Biochemist: The target is a HigA family addiction module antitoxin from Aminobacterium sp. MB27-C1: MSNRKEKNMCKIEYDNILAFHPGFYLKELIEDMEITQDEFAKRLDISSKHLSEILSGKASVHEDVAMKLATVLGTSAGLWLNLQAKYNEKCEVIRSDRAELTSPQI

The starting binder is a nanobody, numbered sequentially rather than by an antibody scheme: QVQLQESGGGLVQAGGSLRLSCAASGSISRVLAMTWYRQAPGKQREWVATMMGGGILFYASSVEGRFTLSRDNAKNTVYLQMNSLKPEDTAVYYCNLLTLLEEYWGQGTQVTVSS

The predicted pose of the binder on its target:
């Protein structure tokens, strides 16, 4: 069992599969806004710890946070939920040991 | 709203080069990433390369060292320079643009590498 997965799960790369946790995109957006993560957490009305876990891929973006992101960033909540779902789906594919995708993920 | 136009595909001999272009037009919101995928007949679509909105680049191991991403922000265009092409690079190449509003796909451009 030689696991090559990184402990920071914001990016998963295996063979020619790439998936980004929503936190990967958020980290870049926060840097572009030139504000601290603590300041962004305050804008979202979530704890800095919770935000840190999202940015490192340790916590998922669920409906509550997705709605807060949508409000703060001017997006739909669905954008963040879909990014989380796509990440989770690719994690499942990798976990099943490089088996072909079992069915279309629609 | 946003239209993606790929170009630059074609037929080339092994060892040759091609440059693909993905031009975005319309009202483009904040770009999170622009990605090239490819799909060979009878195979699953696979990731090739990604440019993050901030310019960070990622390449699939099968193309690293041979393919290079670049962009021209004035033209809203990302390029994929493909060198040292191999027959296994034969595929339809698709451009994907992820923005804060939506994800967009191009129609694809055929790349055929003959031996």
């Amino acid at each position: 069992m030689s696991n090559r997965k990184e402990k920071n799960m914001c990016k998963i790369e295996y063979d020619n599969i790439l998936a980004f946790h929503p936190g990967f995109y958020l980290k870049e957006l926060i840097e572009d806004m030139e504000i601290t993560q603590d300041e962004f957490a305050k804008r979202l009305d979530i704890s800095s710890k919770h935000l840190s876990e999202i940015l490192s891929g340790k916590a998922s973006v669920h409906e509550d946070v997705a709605m807060k992101l949508a409000t703060v960033l001017g997006t739909s909540a669905g954008l963040w939920l879909n990014l989380q779902a796509k990440y989770n789906e690719k994690c499942e594919v990798i976990r099943s040991d490089r088996a072909e995708l079992t069915s279309p993920q629609i | 709203q946003v239209q993606l136009q790929e170009s630059g595909g074609g037929l080339v001999q092994a060892g040759g080069s091609l440059r693909l272009s993905c031009a975005a037009s319309g009202s483009i919101s904040r770009v999170l990433a622009m990605t090239w995928y490819r799909q060979a007949p009878g195979k699953q679509r696979e990731w090739v390369a990604t440019m993050m909105g901030g310019g960070i680049l990622f390449y699939a191991s099968s193309v690293e060292g041979r393919f290079t991403l670049s962009r021209d922000n004035a033209k809203n265009t990302v390029y994929l320079q493909m060198n040292s092409l191999k027959p296994e690079d034969t595929a339809v190449y698709y451009c994907n643009l992820l923005t804060l509003l939506e994800e967009y796909w191009g129609q694809g451009t055929q790349v055929t590498v003959s031996s």

What does the site look like?

Structural biologist: It is mostly helical, with a hydrophobic patch formed by target Phe20, Phe24, Tyr25 and Leu29 beside acidic Glu28, Glu31 and Asp32. Binder Leu32, Met52, Phe58 and Leu98 cover the patch, while binder Arg30 and Glu103 form salt bridges with target Asp32 and Lys86, respectively. Every structure and outcome here is a computed prediction, not a laboratory measurement.

Biochemist: We compare each mutant with the best design so far, the reference. Is L98F+L100V a poorer binder than the start?

Structural biologist: Yes, it is predicted to be far poorer. These CDR3 leucines lie against the target, Leu98 on Tyr25 and Leu100 on Thr75 and Trp80. Enlarging one and shortening the other may spoil the fit, but the mutant cannot be placed reliably, and neither edit can be singled out.

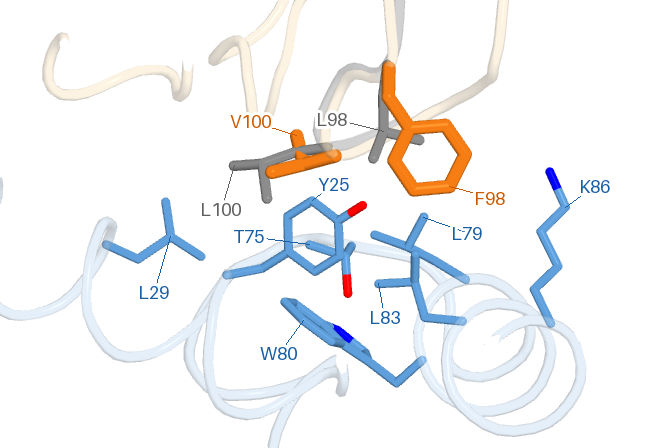
L98F+L100V near target Tyr25, Thr75 and Trp80, with old side chains gray, new ones orange and target residues blue. Here and below, any dashes link polar atoms that lie close in one sampled model; the description keeps to bonds found in a majority of the models.

Biochemist: Does T50S+G55S retain, exceed or fall short of the reference's binding?

Structural biologist: It falls far short in the prediction. In CDR2, Thr50 grazes target Leu18 and Phe20, and Gly55 grazes target Glu28. The edits remove a methyl group and restrict a flexible backbone. With no dependable bound structure, I cannot say which matters.

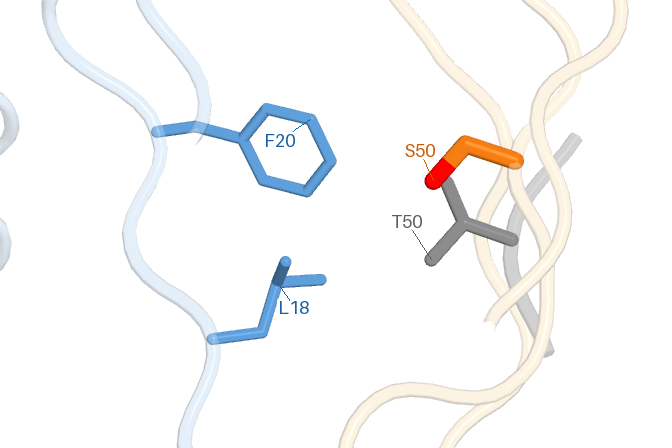
T50S beside target Leu18 and Phe20.

Biochemist: Is I56R neutral for binding?

Structural biologist: No, it is predicted to be beneficial, and this mutant becomes the reference. Ile56 in CDR2 has no consistent partner, whereas arginine forms a salt bridge with target Glu28. Bringing positive charge to the acidic edge probably explains the gain here. Binder Thr50 also settles against target Phe20, while binder Leu100 loses target Trp80.

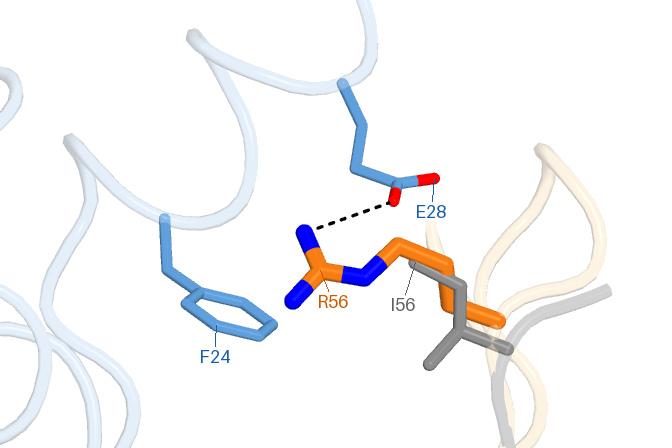
I56R beside target Phe24 and Glu28.

Biochemist: Would you estimate that L32F+T99Q improves, impairs or maintains binding?

Structural biologist: It is expected to impair it severely. Leu32 in CDR1 rests on target Tyr25 and Leu29, while Thr99 in CDR3 only brushes target Leu79. A rigid ring might crowd the patch, but there is no trustworthy placement of the mutant, and the glutamine could also contribute.

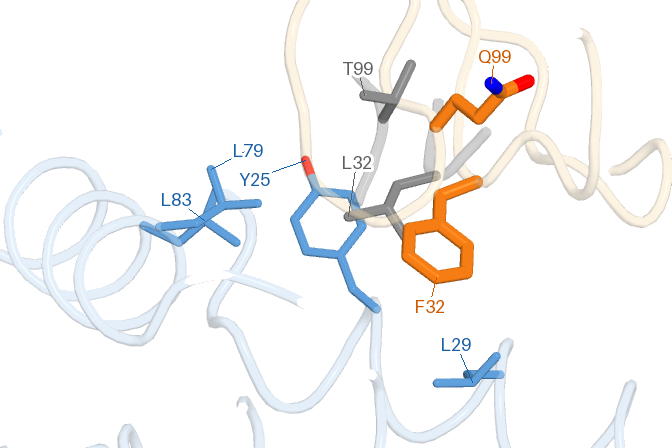
L32F+T99Q with target Tyr25, Leu29, Leu79 and Leu83.

Biochemist: Would you expect G55L to loosen the binder's hold?

Structural biologist: Yes, the modelled hold loosens greatly. Glycine's faint contact with target Glu28 gives way to an equally faint one between leucine and target Asp32, which explains little. Perhaps CDR2 needs a backbone shape that glycine adopts more easily than other residues.

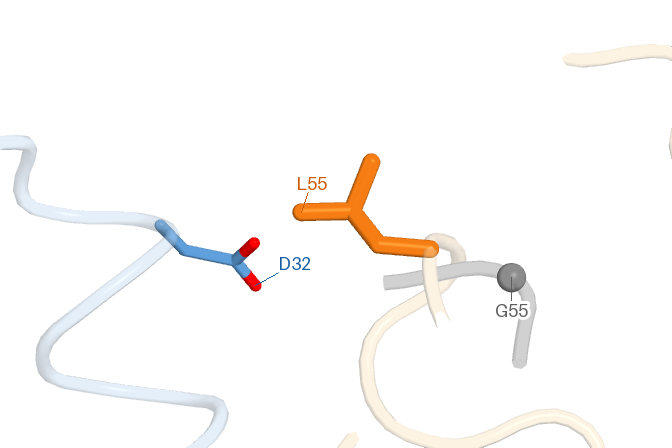
G55L beside target Asp32.

Biochemist: Is G55F worth pursuing for binding?

Structural biologist: No, it is predicted to bind worse. Phenylalanine skims target Glu28 just as glycine does. It costs less than the smaller leucine, so I suspect the loss of glycine more than bulk alone.

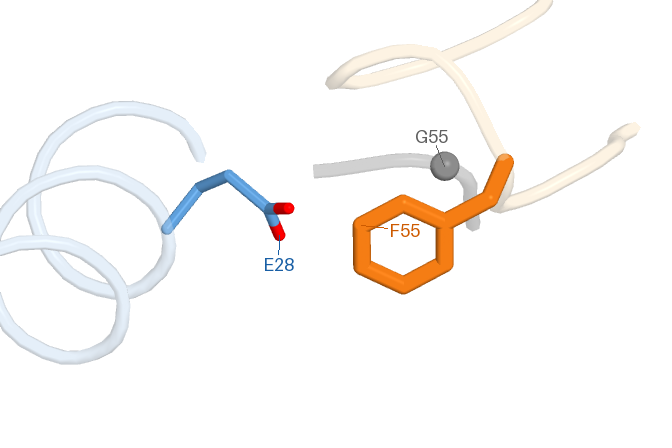
G55F beside target Glu28.

Biochemist: Is G55P+R56Y a poorer binder than the reference?

Structural biologist: Yes, much poorer by prediction. Pro55 finds no stable contact, and Tyr56 leans on target Glu28 without the salt bridge. Binder Thr50 and Phe58 lose target Phe20 and Phe24, respectively, though binder Trp47 gains packing against target Asn16. A stiffer loop and the missing charge could both be responsible.

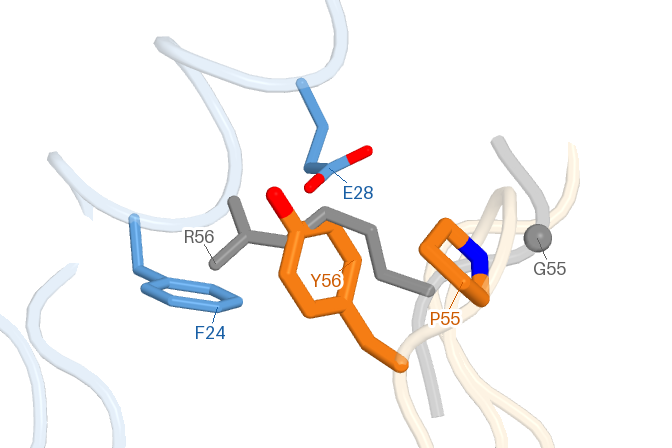
G55P+R56Y beside target Phe24 and Glu28.

Biochemist: Does A33W match the reference's binding, exceed it or fall short?

Structural biologist: Its computed binding falls far short. Ala33 in CDR1 just reaches target Tyr25, and with tryptophan no convincing complex emerges. There is probably no room for so large a ring.

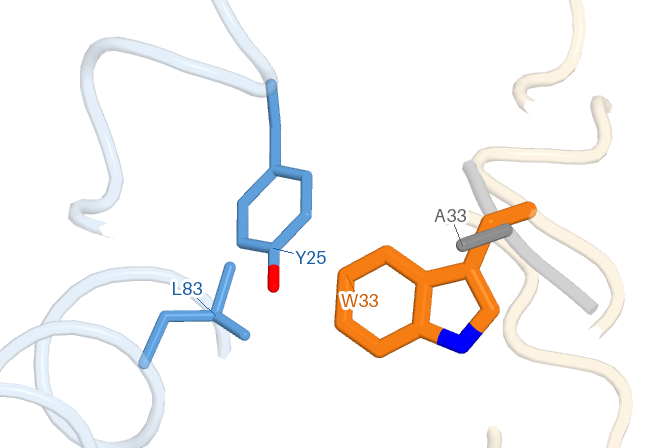
A33W with target Tyr25 and Leu83.

Biochemist: Is Y59I a neutral edit?

Structural biologist: Yes, neutral for predicted binding, so the reference stays. Either side chain at this CDR2 position hardly meets target Glu13, suggesting that the ring contributes little. A new hydrogen bond between the backbones of binder Trp47 and target Asn16 brings no evident benefit.

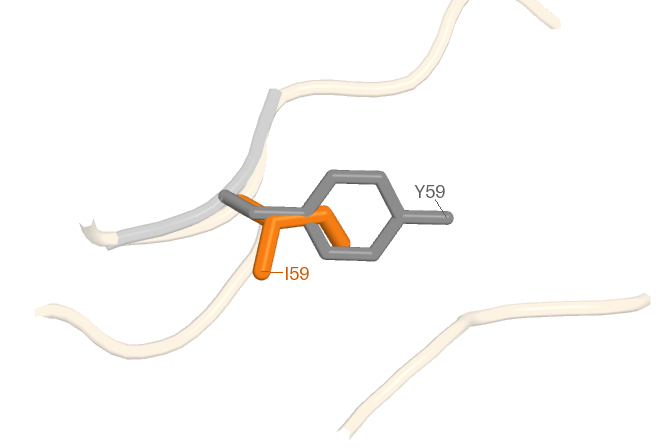
Y59I, with no target residue close enough to draw.

Biochemist: Does G55N+L101F improve, impair or maintain binding?

Structural biologist: It sharply impairs predicted binding. Asn55 loses glycine's light touch on target Glu28, while CDR3 position 101 stays at the fringe of target Gly74. Binder Ser61 gains a hydrogen bond to target Glu13, but binder Arg30 comes off target Leu29. This fits a preference for Gly55, without clearing L101F.

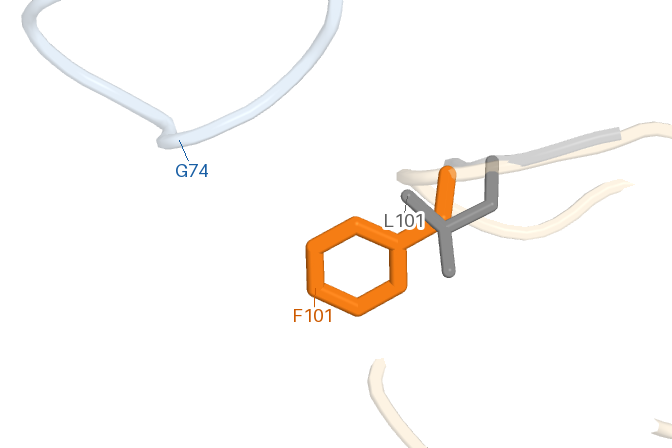
L101F beside target Gly74.

Biochemist: Would M52F+L98F loosen the hold?

Structural biologist: Yes, the predicted hold is far looser. In the reference, binder Met52 sits against target Phe24 and Tyr25, and binder Leu98 against target Tyr25 and Leu83. The mutant has no well-defined bound position. Aliphatic chains may fit around these target rings better than additional rings do, although neither edit is tested alone.

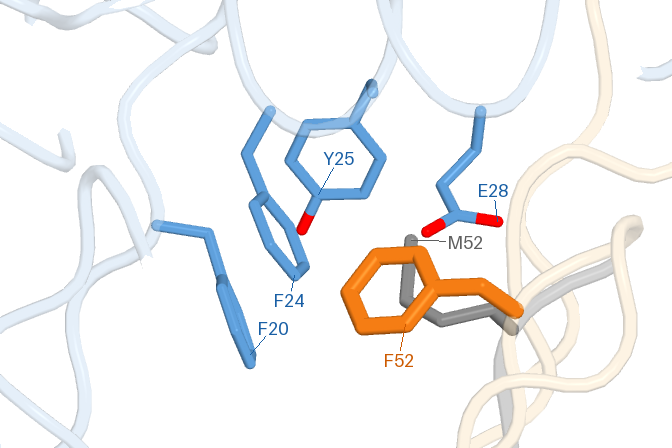
M52F with target Phe20, Phe24, Tyr25 and Glu28.

Biochemist: Is R30F+R56N worth pursuing?

Structural biologist: No, it is predicted to bind much worse. Arg30 in CDR1 lies along target Leu29, whereas phenylalanine finds no lasting partner. Asn56 touches target Glu28 and hydrogen-bonds to it, replacing the salt bridge, and binder Phe58 loses target Lys11. Removing two positive charges beside an acidic surface is a plausible cause.

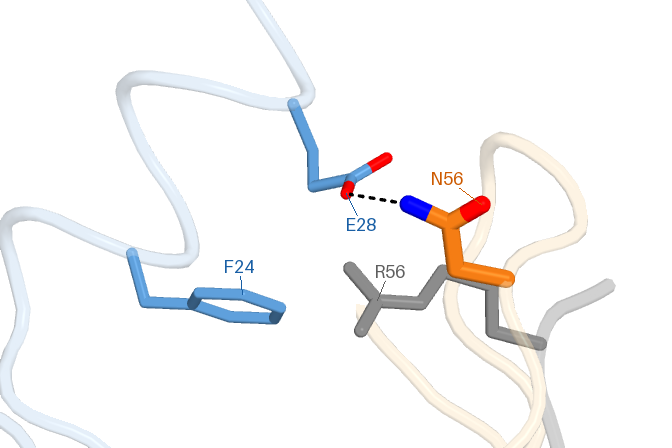
R56N beside target Phe24 and Glu28.

Biochemist: Does Y59R+L98N make a poorer binder than the reference?

Structural biologist: Yes, a far poorer one in the prediction. Binder position 59 remains marginal to target Glu13, and the backbone bond between binder Trp47 and target Asn16 appears again. Polar Asn98, however, gives up leucine's packing against target Tyr25 and Leu83. That looks costly, though Arg59 may share the blame.

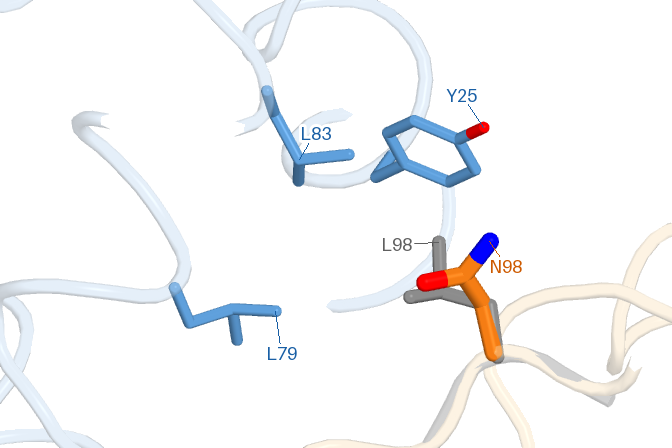
L98N with target Tyr25, Leu79 and Leu83.

Biochemist: Does L57T retain, exceed or fall short of the reference's binding?

Structural biologist: It is predicted to retain it, and the edit is not carried forward. Neither leucine nor threonine engages the target consistently from this CDR2 position, which probably explains the tolerance.

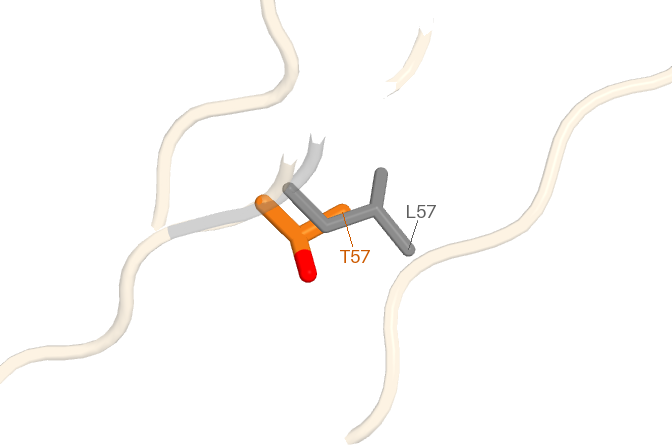
L57T, with no target residue near enough to show.

Biochemist: Is L98I neutral as far as binding goes?

Structural biologist: Yes, computed binding is about the same, and the reference keeps leucine. Isoleucine holds on to target Leu83 but no longer lies against target Tyr25. A similarly sized aliphatic chain seems sufficient, even without that contact.

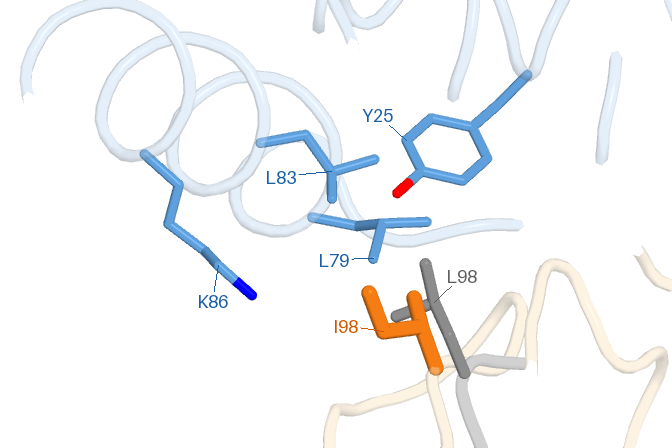
L98I with target Tyr25, Leu79, Leu83 and Lys86.

Biochemist: What is your estimate for T50V: improved, impaired or maintained binding?

Structural biologist: Improved, by prediction, so it joins I56R in the reference. Both side chains rest on target Phe20, but valine has a methyl in place of the hydroxyl, which probably suits the nonpolar ring better. Binder Leu100 also regains target Trp80, while binder Leu98 loses target Leu83.

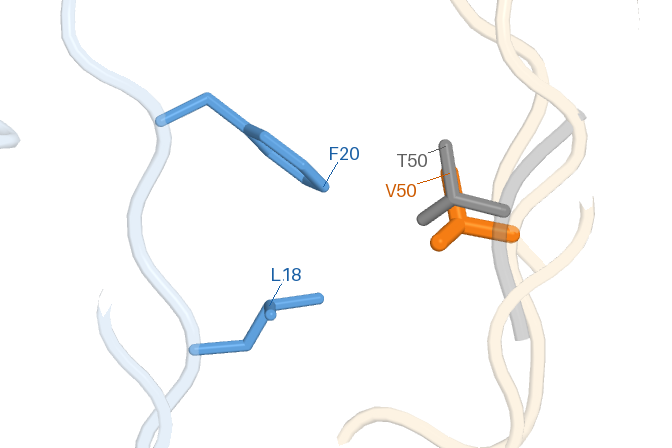
T50V beside target Leu18 and Phe20.

Biochemist: Would you expect G54R+R56E to loosen the hold?

Structural biologist: No, the modelled hold tightens, and both edits enter the reference. Binder Gly54 offers a backbone hydrogen bond to target Glu28. Arg54 instead stretches across target Glu28 and Glu31 and forms salt bridges with Glu31 and Asp32.

Binder Arg56 only grazes target Phe24 and Glu28 once Val50 is present, so losing it may cost little. Its replacement, Glu56, sits near target Glu28, where like charges should repel. My inference is that the new salt bridges outweigh this, but no mutant separates the edits.

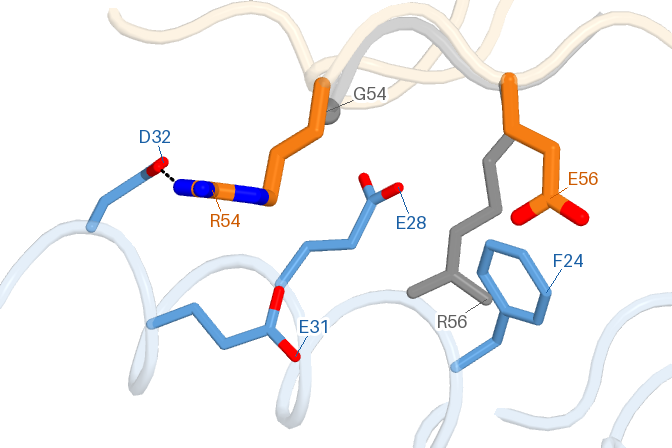
G54R+R56E with target Phe24, Glu28, Glu31 and Asp32.

Biochemist: Is R30Q+F58M worth pursuing for binding?

Structural biologist: No, predicted binding is far worse. Gln30 keeps target Leu29 and adds a hydrogen bond to target Asp32. Met58 in CDR2 keeps target Lys11 and Phe20 but loses Phe24. Binder Leu100 gains target Leu29, yet CDR2 lets go elsewhere: Val50 loses target Phe20, Gly53 its backbone bond to target Glu28, and Arg54 its packing against target Glu31. The missing ring, the missing charge or both may unsettle the interface.

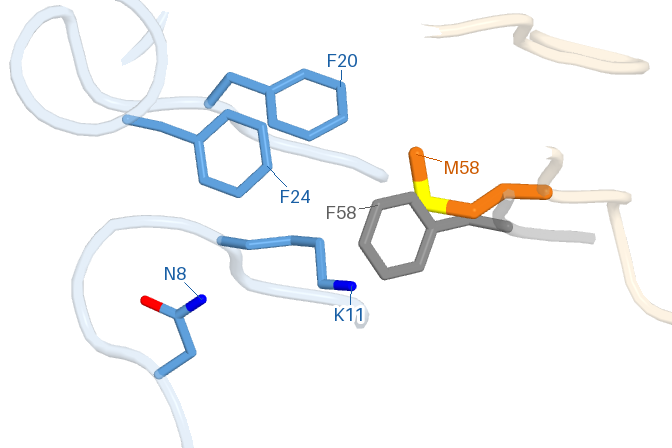
F58M with target Asn8, Lys11, Phe20 and Phe24.

Biochemist: Which design is best overall?

Structural biologist: The one carrying T50V+G54R+I56E relative to the start, with far better predicted binding: QVQLQESGGGLVQAGGSLRLSCAASGSISRVLAMTWYRQAPGKQREWVAVMMGRGELFYASSVEGRFTLSRDNAKNTVYLQMNSLKPEDTAVYYCNLLTLLEEYWGQGTQVTVSS

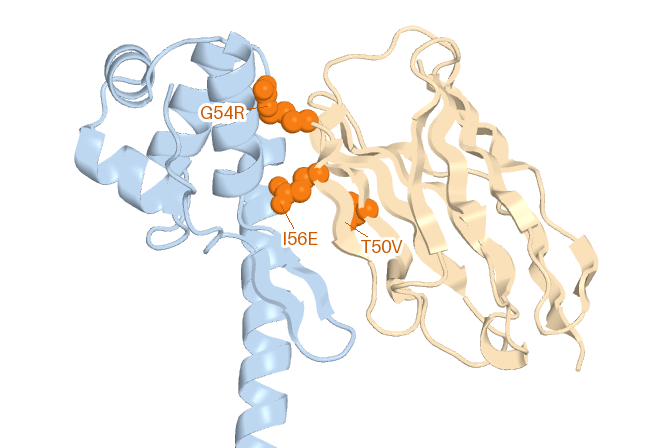
The whole final complex, with the target pale blue, the binder pale orange and side chains that differ from the start as orange spheres.

Biochemist: So what does this target want from a binder?

Structural biologist: The predictions favor a closely fitted hydrophobic center with positive charge at its edge. Binder Leu32, Val50, Met52 and Phe58 cover target Phe20, Phe24, Tyr25 and Leu29, with leucine or isoleucine alongside at binder position 98. Arginine in CDR2 suits the target's acidic stretch, reaching Glu28 from position 56 or, in the best design, Glu31 and Asp32 from position 54. Nothing shows that binder Glu56 helps in itself.

Around that center, framework Trp47 meets target Glu13, Asn16 and Leu18, binder Leu100 meets target Thr75 and Trp80, and binder Glu103 pairs with target Lys86, though none is tested alone. The peripheral edits L57T and Y59I are tolerated.

The predictions also favor keeping binder Gly55 and avoiding a large ring at position 33. Less firmly, because the evidence comes from paired edits, they argue against phenylalanine at binder positions 32, 52 and 98, a polar residue at 98, and giving up Arg30 or Phe58.